The surface covered by the starting binder ran along the C-terminal helix of ribosome-binding factor A from Oleiagrimonas and onto the neighbouring strands. It offered a strip of hydrophobic side chains on the helix and a cluster of acidic ones on and around the strands. The binder was a 77-residue minibinder that met this surface with two helices. All structures and effects on binding described here came from computation, not from experiment.

Target sequence: MPSRDFKRSDRISAMLRREVGMLVHAAARDHGVPSASVSDVEATKDLDVATVWVTVLQPEMASETVKALNAMAGEFRRELSRTLRIRRVPELRFKYDASVEQGERIETLLRQEKEQGRL

Starting binder sequence: SEAEFRDLARRFEEAKQTPEDFAQELRDVRRDGGLSEEERERKEEDVMDYYNYADMQFHRFLRKHGDRLEELLRARQ

Structure prediction before any mutation:
């Protein structure tokens, strides 16, 4: 179990998740980017780069959505610079978060292994 | 290898179960009539923090190890 005193990097990641999440929602409203949600932000320790993991309502739109968000990354970074008081605003790189679909597939495959007596 | 597969499968099950355990604990706290409203709110906040962290760690596990585990599972079919 983690301590209640989260590490500094965890606090920065949580802050970025909230702020970038708001910017992503606004992009759908203002720029016609397909609807997406930020599920996680993983920033490097030196805050050079932050990977922004997004989910999409329509998975078939994932590639288009991620491409559009990455095209806006510079604009998002400038907005974060204006609104956040952090030492360094990382370069944002958006990626599709397929972990939910993958987790479901793995669970199904593991269940099959159990049913066939191989576990 | 079989050892790698069993290690990743065990870790998957543990990582998936941990947030489910906290979700159940949250429901139990909400139903506990022996808690004052203030006590319930504090416990809910704590359990919710643990749930969020565990859920994030499960999905981070999948992003790091999911491809390999899925590959090993498909090779067994």
């Amino acid at each position: 179990m983690p301590s209640r005193d989260f590490k500094r990097s965890d606090r920065i990641s949580a802050m970025l998740r909230r702020e970038v999440g708001m910017l992503v929602h606004a992009a759908a409203r203002d720029h016609g980017v397909p609807s997406a949600s930020v599920s996680d932000v993983e920033a490097t320790k030196d805050l050079d780069v932050a990977t922004v993991w997004v989910t999409v309502l329509q998975p078939e739109m994932a590639s288009e959505t991620v491409k559009a968000l990455n095209a806006m990354a510079g604009e998002f970074r400038r907005e974060l610079s204006r609104t956040l008081r952090i030492r360094r605003v990382p370069e944002l790189r958006f990626k599709y978060d397929a972990s939910v679909e993958q987790g479901e597939r793995i669970e199904t495959l593991l269940r099959q292994e159990k049913e066939q007596g191989r576990l | 290898s079989e050892a790698e597969f069993r290690d990743l499968a065990r870790r998957f099950e543990e990582a998936k179960q941990t947030p489910e355990d906290f979700a159940q604990e949250l429901r139990d706290v909400r139903r506990d009539g022996g808690l004052s409203e203030e006590e319930r709110e504090r416990k809910e906040e704590d359990v919710m923090d643990y749930y969020n962290y565990a859920d994030m760690q499960f999905h981070r596990f999948l992003r790091k190890h999911g491809d390999r585990l899925e590959e090993l599972l498909r090779a067994r079919q």

Each variant was made from the baseline, the best design up to that point, and compared with it.

The first variant combined K16L and D67L. On the binder's first helix, K16 had formed a salt bridge with target E107, and on the second, D67 had hydrogen-bonded to target Q102. The variant ranked far lower. The binder shifted to a different pose, in which L16 had no lasting partner and L67 only grazed target S99. Leucine can make neither polar interaction, which may explain the loss, but the two replacements could not be judged separately here.

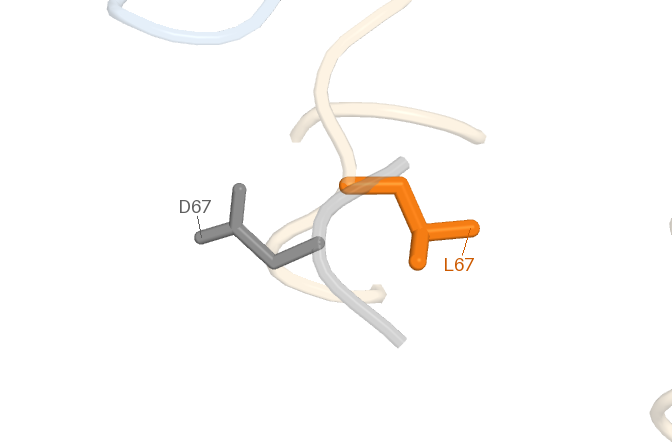
D67L, with the old binder laid onto the new pose, the old side chain gray and the new one orange; target residues, blue in close-ups, are too distant to appear. In every panel, a dashed line is a polar contact in that particular model; a bond that most other predictions lack is treated as absent in the text.

The next variant paired D67S, at the position bonded to target Q102, with Q77S at the binder's end, where the glutamine had brushed target L109 and Q112. Predicted binding was essentially unchanged. S67 kept the hydrogen bond, S77 had no stable contact, and binder R60 stopped packing against target E42. A small neutral polar group appeared sufficient at position 67, without the negative charge.

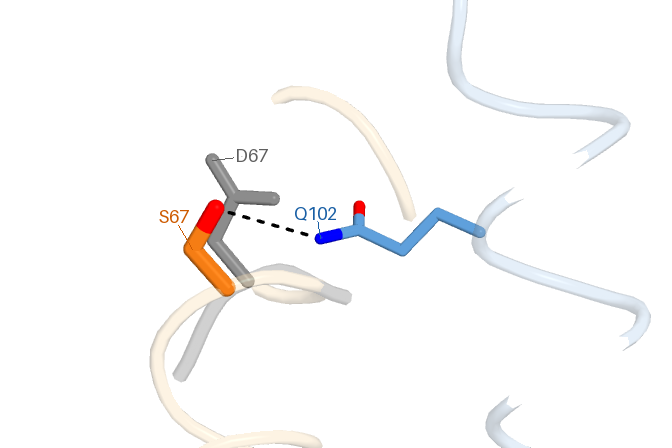
D67S on the binder, shown with target Q102.

D67I then replaced the same partner of target Q102, with no accompanying change. The result was a large predicted loss. The binder could not be placed reliably on the target, so no new contacts could be trusted. With serine tolerated and both hydrophobic replacements found in much poorer variants, position 67 seemed to need a polar side chain capable of hydrogen bonding.

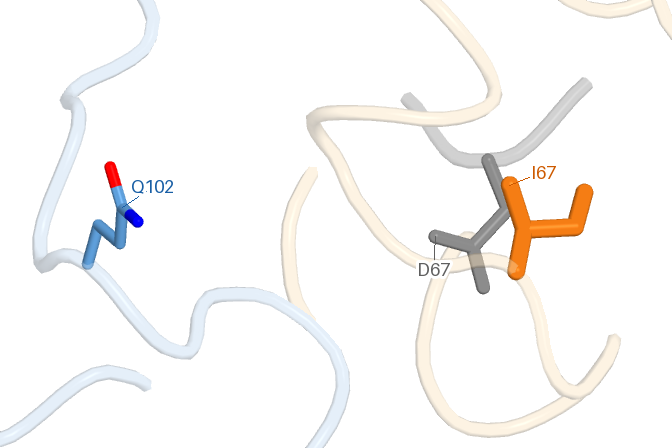
D67I on the binder, shown with target Q102.

H59Q and L73F were made together on the second helix. Binder H59 had hydrogen-bonded to target S99 and rested against S99 and V100, while L73 had lain on target I106, L109 and L110. The ranking hardly moved. Q59 kept only the packing with S99, and F73 traded I106 for E113. Binder F12 gained target G103, but F5 lost L110, and R74 drew away from R105 and L109. The hydrophobic strip apparently accommodated the larger ring by rearranging, with no net benefit for the pair.

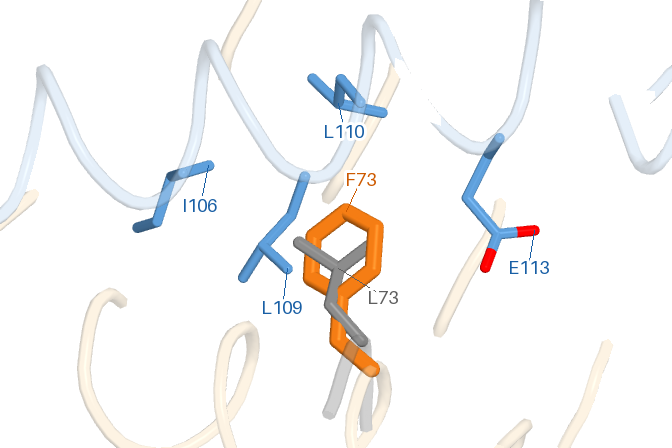
L73F among target I106, L109, L110 and E113.

K16R replaced the binder lysine that lay against target E107 and formed a salt bridge with it. This variant ranked level with the baseline. Arginine preserved both interactions, suggesting that either positive side chain could serve this glutamate.

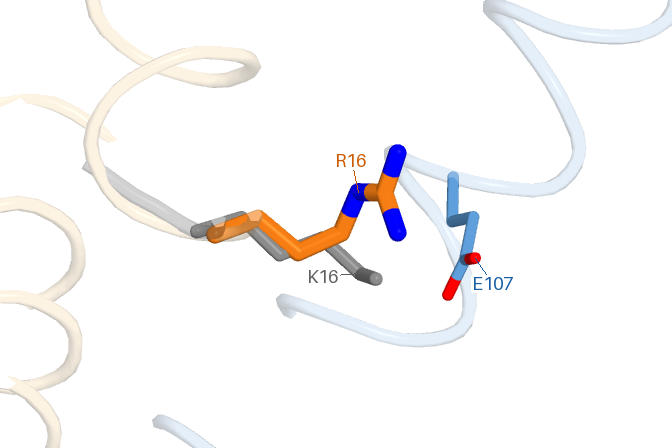
K16R beside target E107.

Y53I altered a tyrosine on the binder's second helix that had made only glancing contact with target D10. The replacement was predicted to boost binding. I53 packed against target F6 in the N-terminal loop and against D10 and A14 in the helix that follows. Nearby, binder D55 gained a salt bridge with target R17, N52 gained a backbone hydrogen bond to that arginine, and M56 reached target S13. The smaller hydrophobic side chain probably let the two helices settle together more closely than the tyrosine ring had allowed. Y53I was carried forward into the baseline.

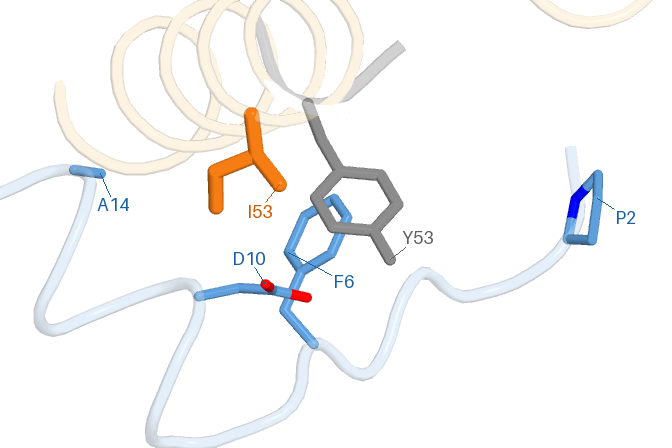
Y53I with target P2, F6, D10 and A14.

Y50W and M56S came next. In the new baseline, binder Y50 had rested on target R4 and F6, and M56 had lain among target S13, A14, R17 and D40. The pair ranked higher. W50 kept the tyrosine's partners, whereas S56 packed against D40 and formed hydrogen bonds to R17, D40 and the backbone of target S39. On the binder's first helix, D21 gained contact with target P2, and F22 with P2 and R4. A small hydroxyl plausibly suited the charged surroundings of position 56 better than methionine, although this variant could not apportion the gain. Both replacements joined the baseline.

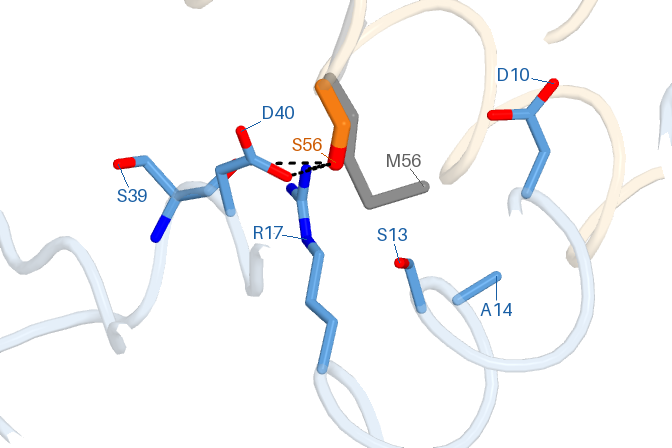
M56S with target D10, S13, A14, R17, S39 and D40.

D49L replaced a second-helix aspartate that had formed a salt bridge with target R18. No clear predicted gain or loss followed. L49 gave up the bridge and only skimmed target R11 and A14, suggesting that this charge pair contributed little and that leucine found little to pack against.

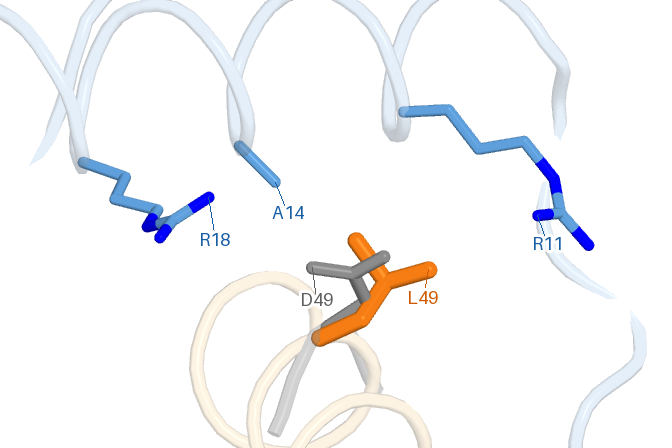
D49L near target R11, A14 and R18.

N52D put a negative charge where the binder's asparagine had been in light contact with target A14, R17 and R18. The variant ranked alongside the baseline. D52 made a salt bridge with R18 and a backbone hydrogen bond to R17. The added attraction may have been offset by the cost of drawing charged groups out of water.

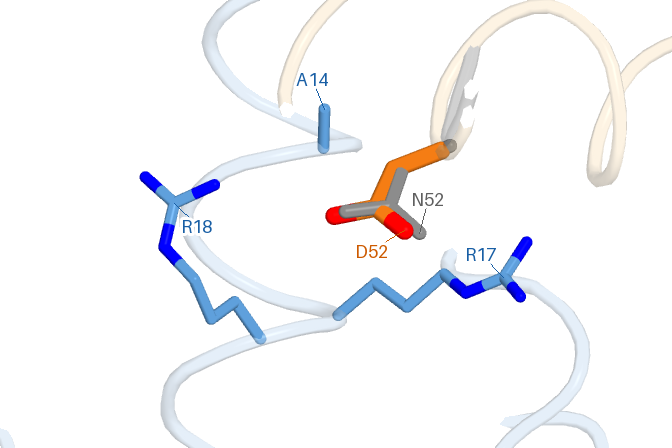
N52D near target A14, R17 and R18.

N52D was then combined with W50Y, which restored the original tyrosine. Binder W50 had lain against target R4 and F6, and N52 had sat loosely by A14, R17 and R18. Predicted binding held steady. Y50 kept both of the tryptophan's partners, and D52 repeated its bonds to R17 and R18. Since N52D alone had been neutral, the two aromatic residues appeared interchangeable at position 50. That pointed to M56S as the likelier source of the earlier gain.

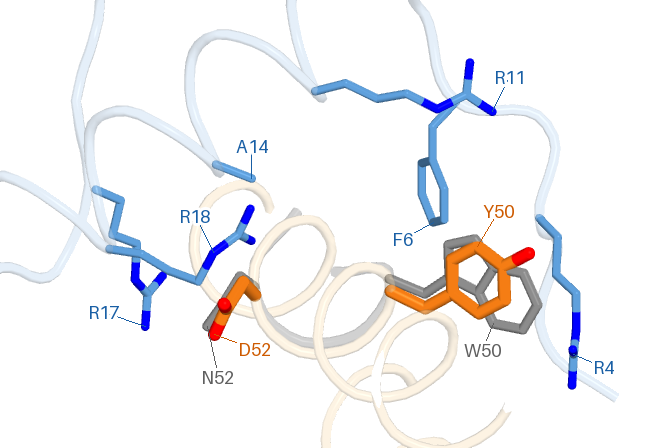
W50Y and N52D with target R4, F6, R11, A14, R17 and R18.

Another variant joined R31E to D49L. R31, on the binder's first helix, had no persistent contact with the target, while D49 had paired with target R18. The ranking stayed about where it was. E31 remained without a partner, and L49 again only brushed target R11 and A14. The charge reversal probably lay too far from the interface to matter.

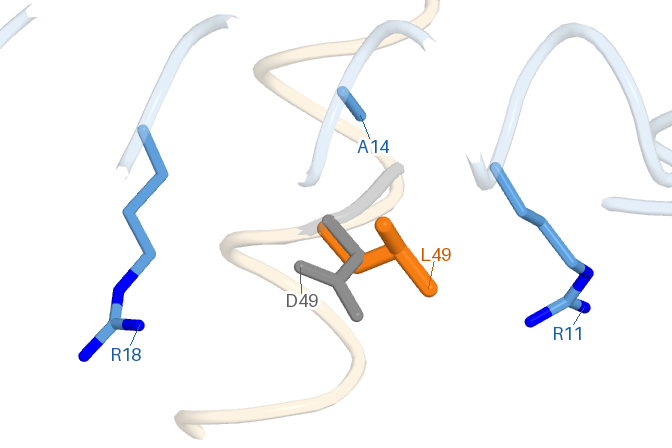
D49L in the variant that also carried R31E, with target R11, A14 and R18.

D21A was also tried with D49L, removing the binder aspartates that had touched target P2 and bridged to target R18, respectively. The predicted effect was neutral. A21 still packed against P2, so that contact did not seem to require a carboxylate, and L49 stayed at the margin of R11 and A14. Binder D46 gained a salt bridge with target R4, while F22 lost target F6 and S56 lost its bond to the S39 backbone. These small shifts may have cancelled out.

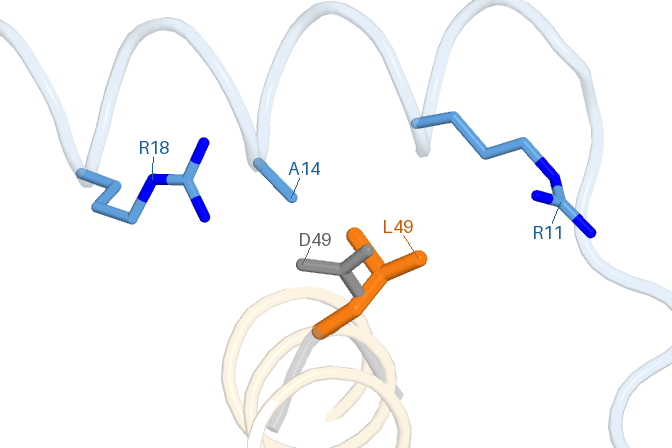
D49L in the variant that also carried D21A, with target R11, A14 and R18.

E71A shortened a glutamate on the binder's second helix that had no regular partner on the target. It ranked about the same as the baseline. Alanine made no lasting contact either, consistent with a position that lay outside the interface despite having an interface residue, E70, next to it.

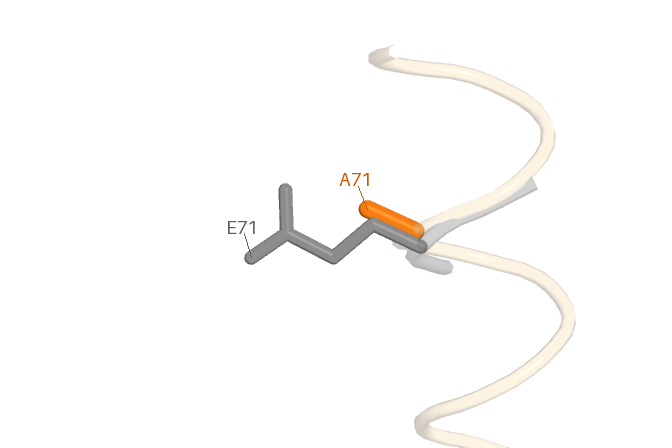
E71A on the binder, with no target residue near enough to be drawn.

E13D and D49E changed the lengths of two acidic binder side chains, which had formed salt bridges with target K114 and R18, respectively. Together they left predicted binding much as it was. D13 still reached K114, and E49 switched to target R11. The long, flexible basic side chains of the target probably made both sites forgiving of length.

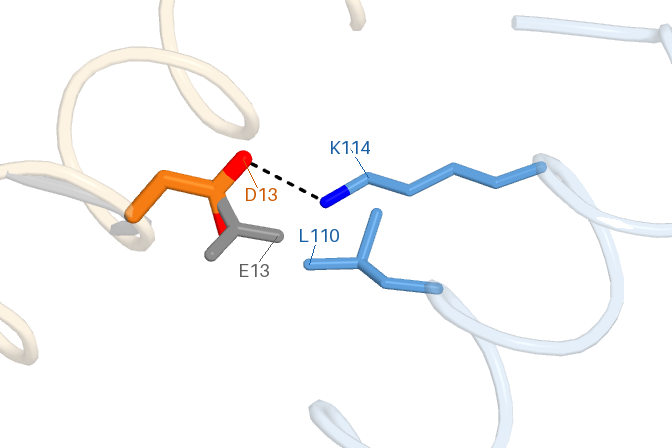
E13D with target L110 and K114.

E41A removed a charge from the binder's second helix, at a position with no sustained target contact. The variant ranked neither clearly higher nor lower. A41 was likewise uninvolved, and alanine's compatibility with helices presumably left the scaffold undisturbed.

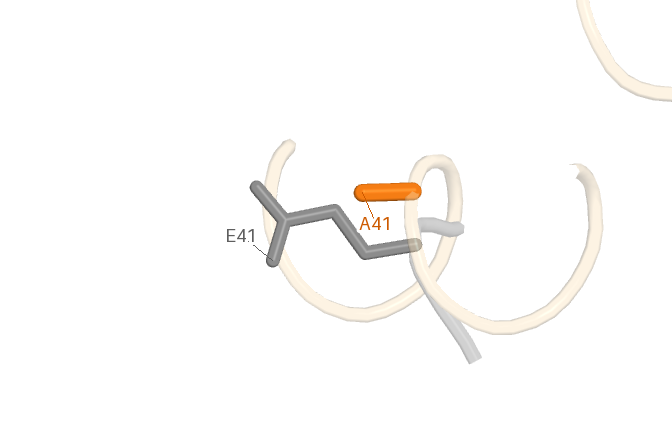
E41A on the binder, with no target residue within drawing range.

D49E was made alone, lengthening the binder's partner for target R18. The ranking was little changed. E49 again formed its salt bridge with target R11 instead. Aspartate, glutamate and leucine had all fared alike here, so neither bridge appeared to be a major support of the interface.

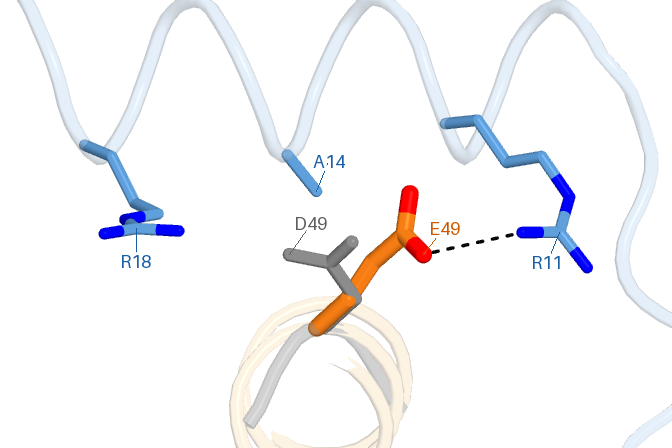
D49E near target R11, A14 and R18.

L62Y placed an aromatic ring where a leucine on the binder's second helix had fitted against target S99 and G103. It was predicted to diminish binding sharply. Y62 kept both contacts and added a hydrogen bond to target E107, but binder H59 lost its hydrogen bond to S99. Glycine allows a partner helix to approach closely, and the bulkier tyrosine may have disturbed that fit. The lost bond alone was an unlikely explanation, because the variant containing H59Q had also lacked it without a penalty.

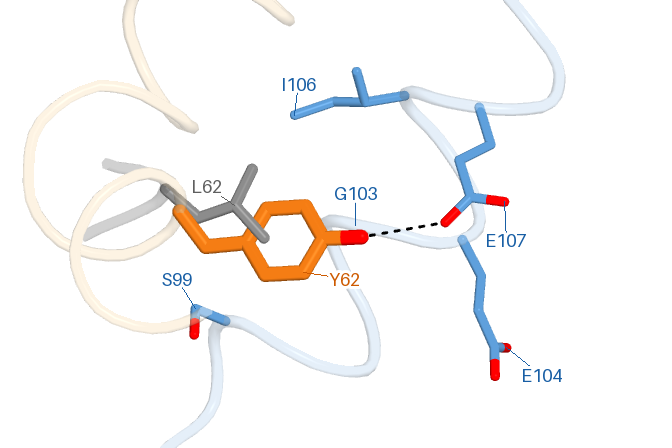
L62Y with target S99, G103, E104, I106 and E107.

The best design overall carried Y50W, Y53I and M56S. It ranked higher than the starting binder, and its interface was predicted with confidence.

Final binder sequence: SEAEFRDLARRFEEAKQTPEDFAQELRDVRRDGGLSEEERERKEEDVMDWYNIADSQFHRFLRKHGDRLEELLRARQ

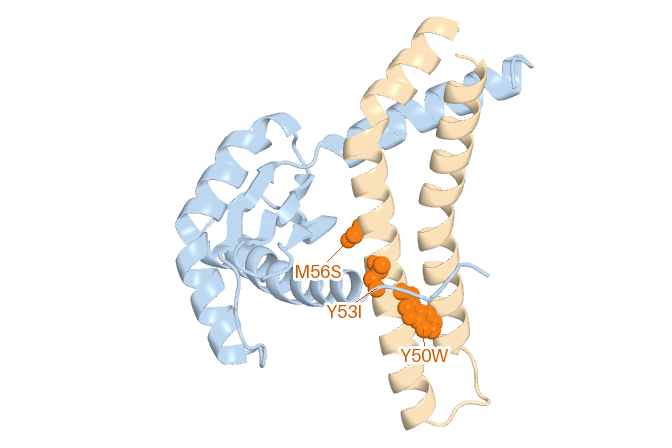
The whole final complex, with the target pale blue, the binder pale orange and the side chains that differ from the start as orange spheres.

The predictions favored a binder that held the target's C-terminal helix and strands while also engaging its N-terminal loop and first helix. Hydrophobic binder residues F5, F12, L69 and L73 covered the strip formed by target I106, L109 and L110. Binder R60 and R63 met the acidic cluster around target D40, E42 and D97, and E13, K16, E70 and R76 paired with opposite charges along the C-terminal helix. Most of these positions were never varied, so their importance rested on modelled contacts.

The predicted gains came with a compact hydrophobic residue at binder position 53, against target F6 and A14, and most likely with a small hydrogen-bonding residue at 56, between target R17 and D40. Either tyrosine or tryptophan served at 50, and either lysine or arginine at 16. Adding or moving salt bridges at 49 and 52 brought no predicted benefit, nor did altering residues outside the interface. The predictions favored keeping leucine at 62 and a small polar partner for target Q102 at 67, and avoiding a bulky tyrosine at the former or a hydrophobic side chain at the latter.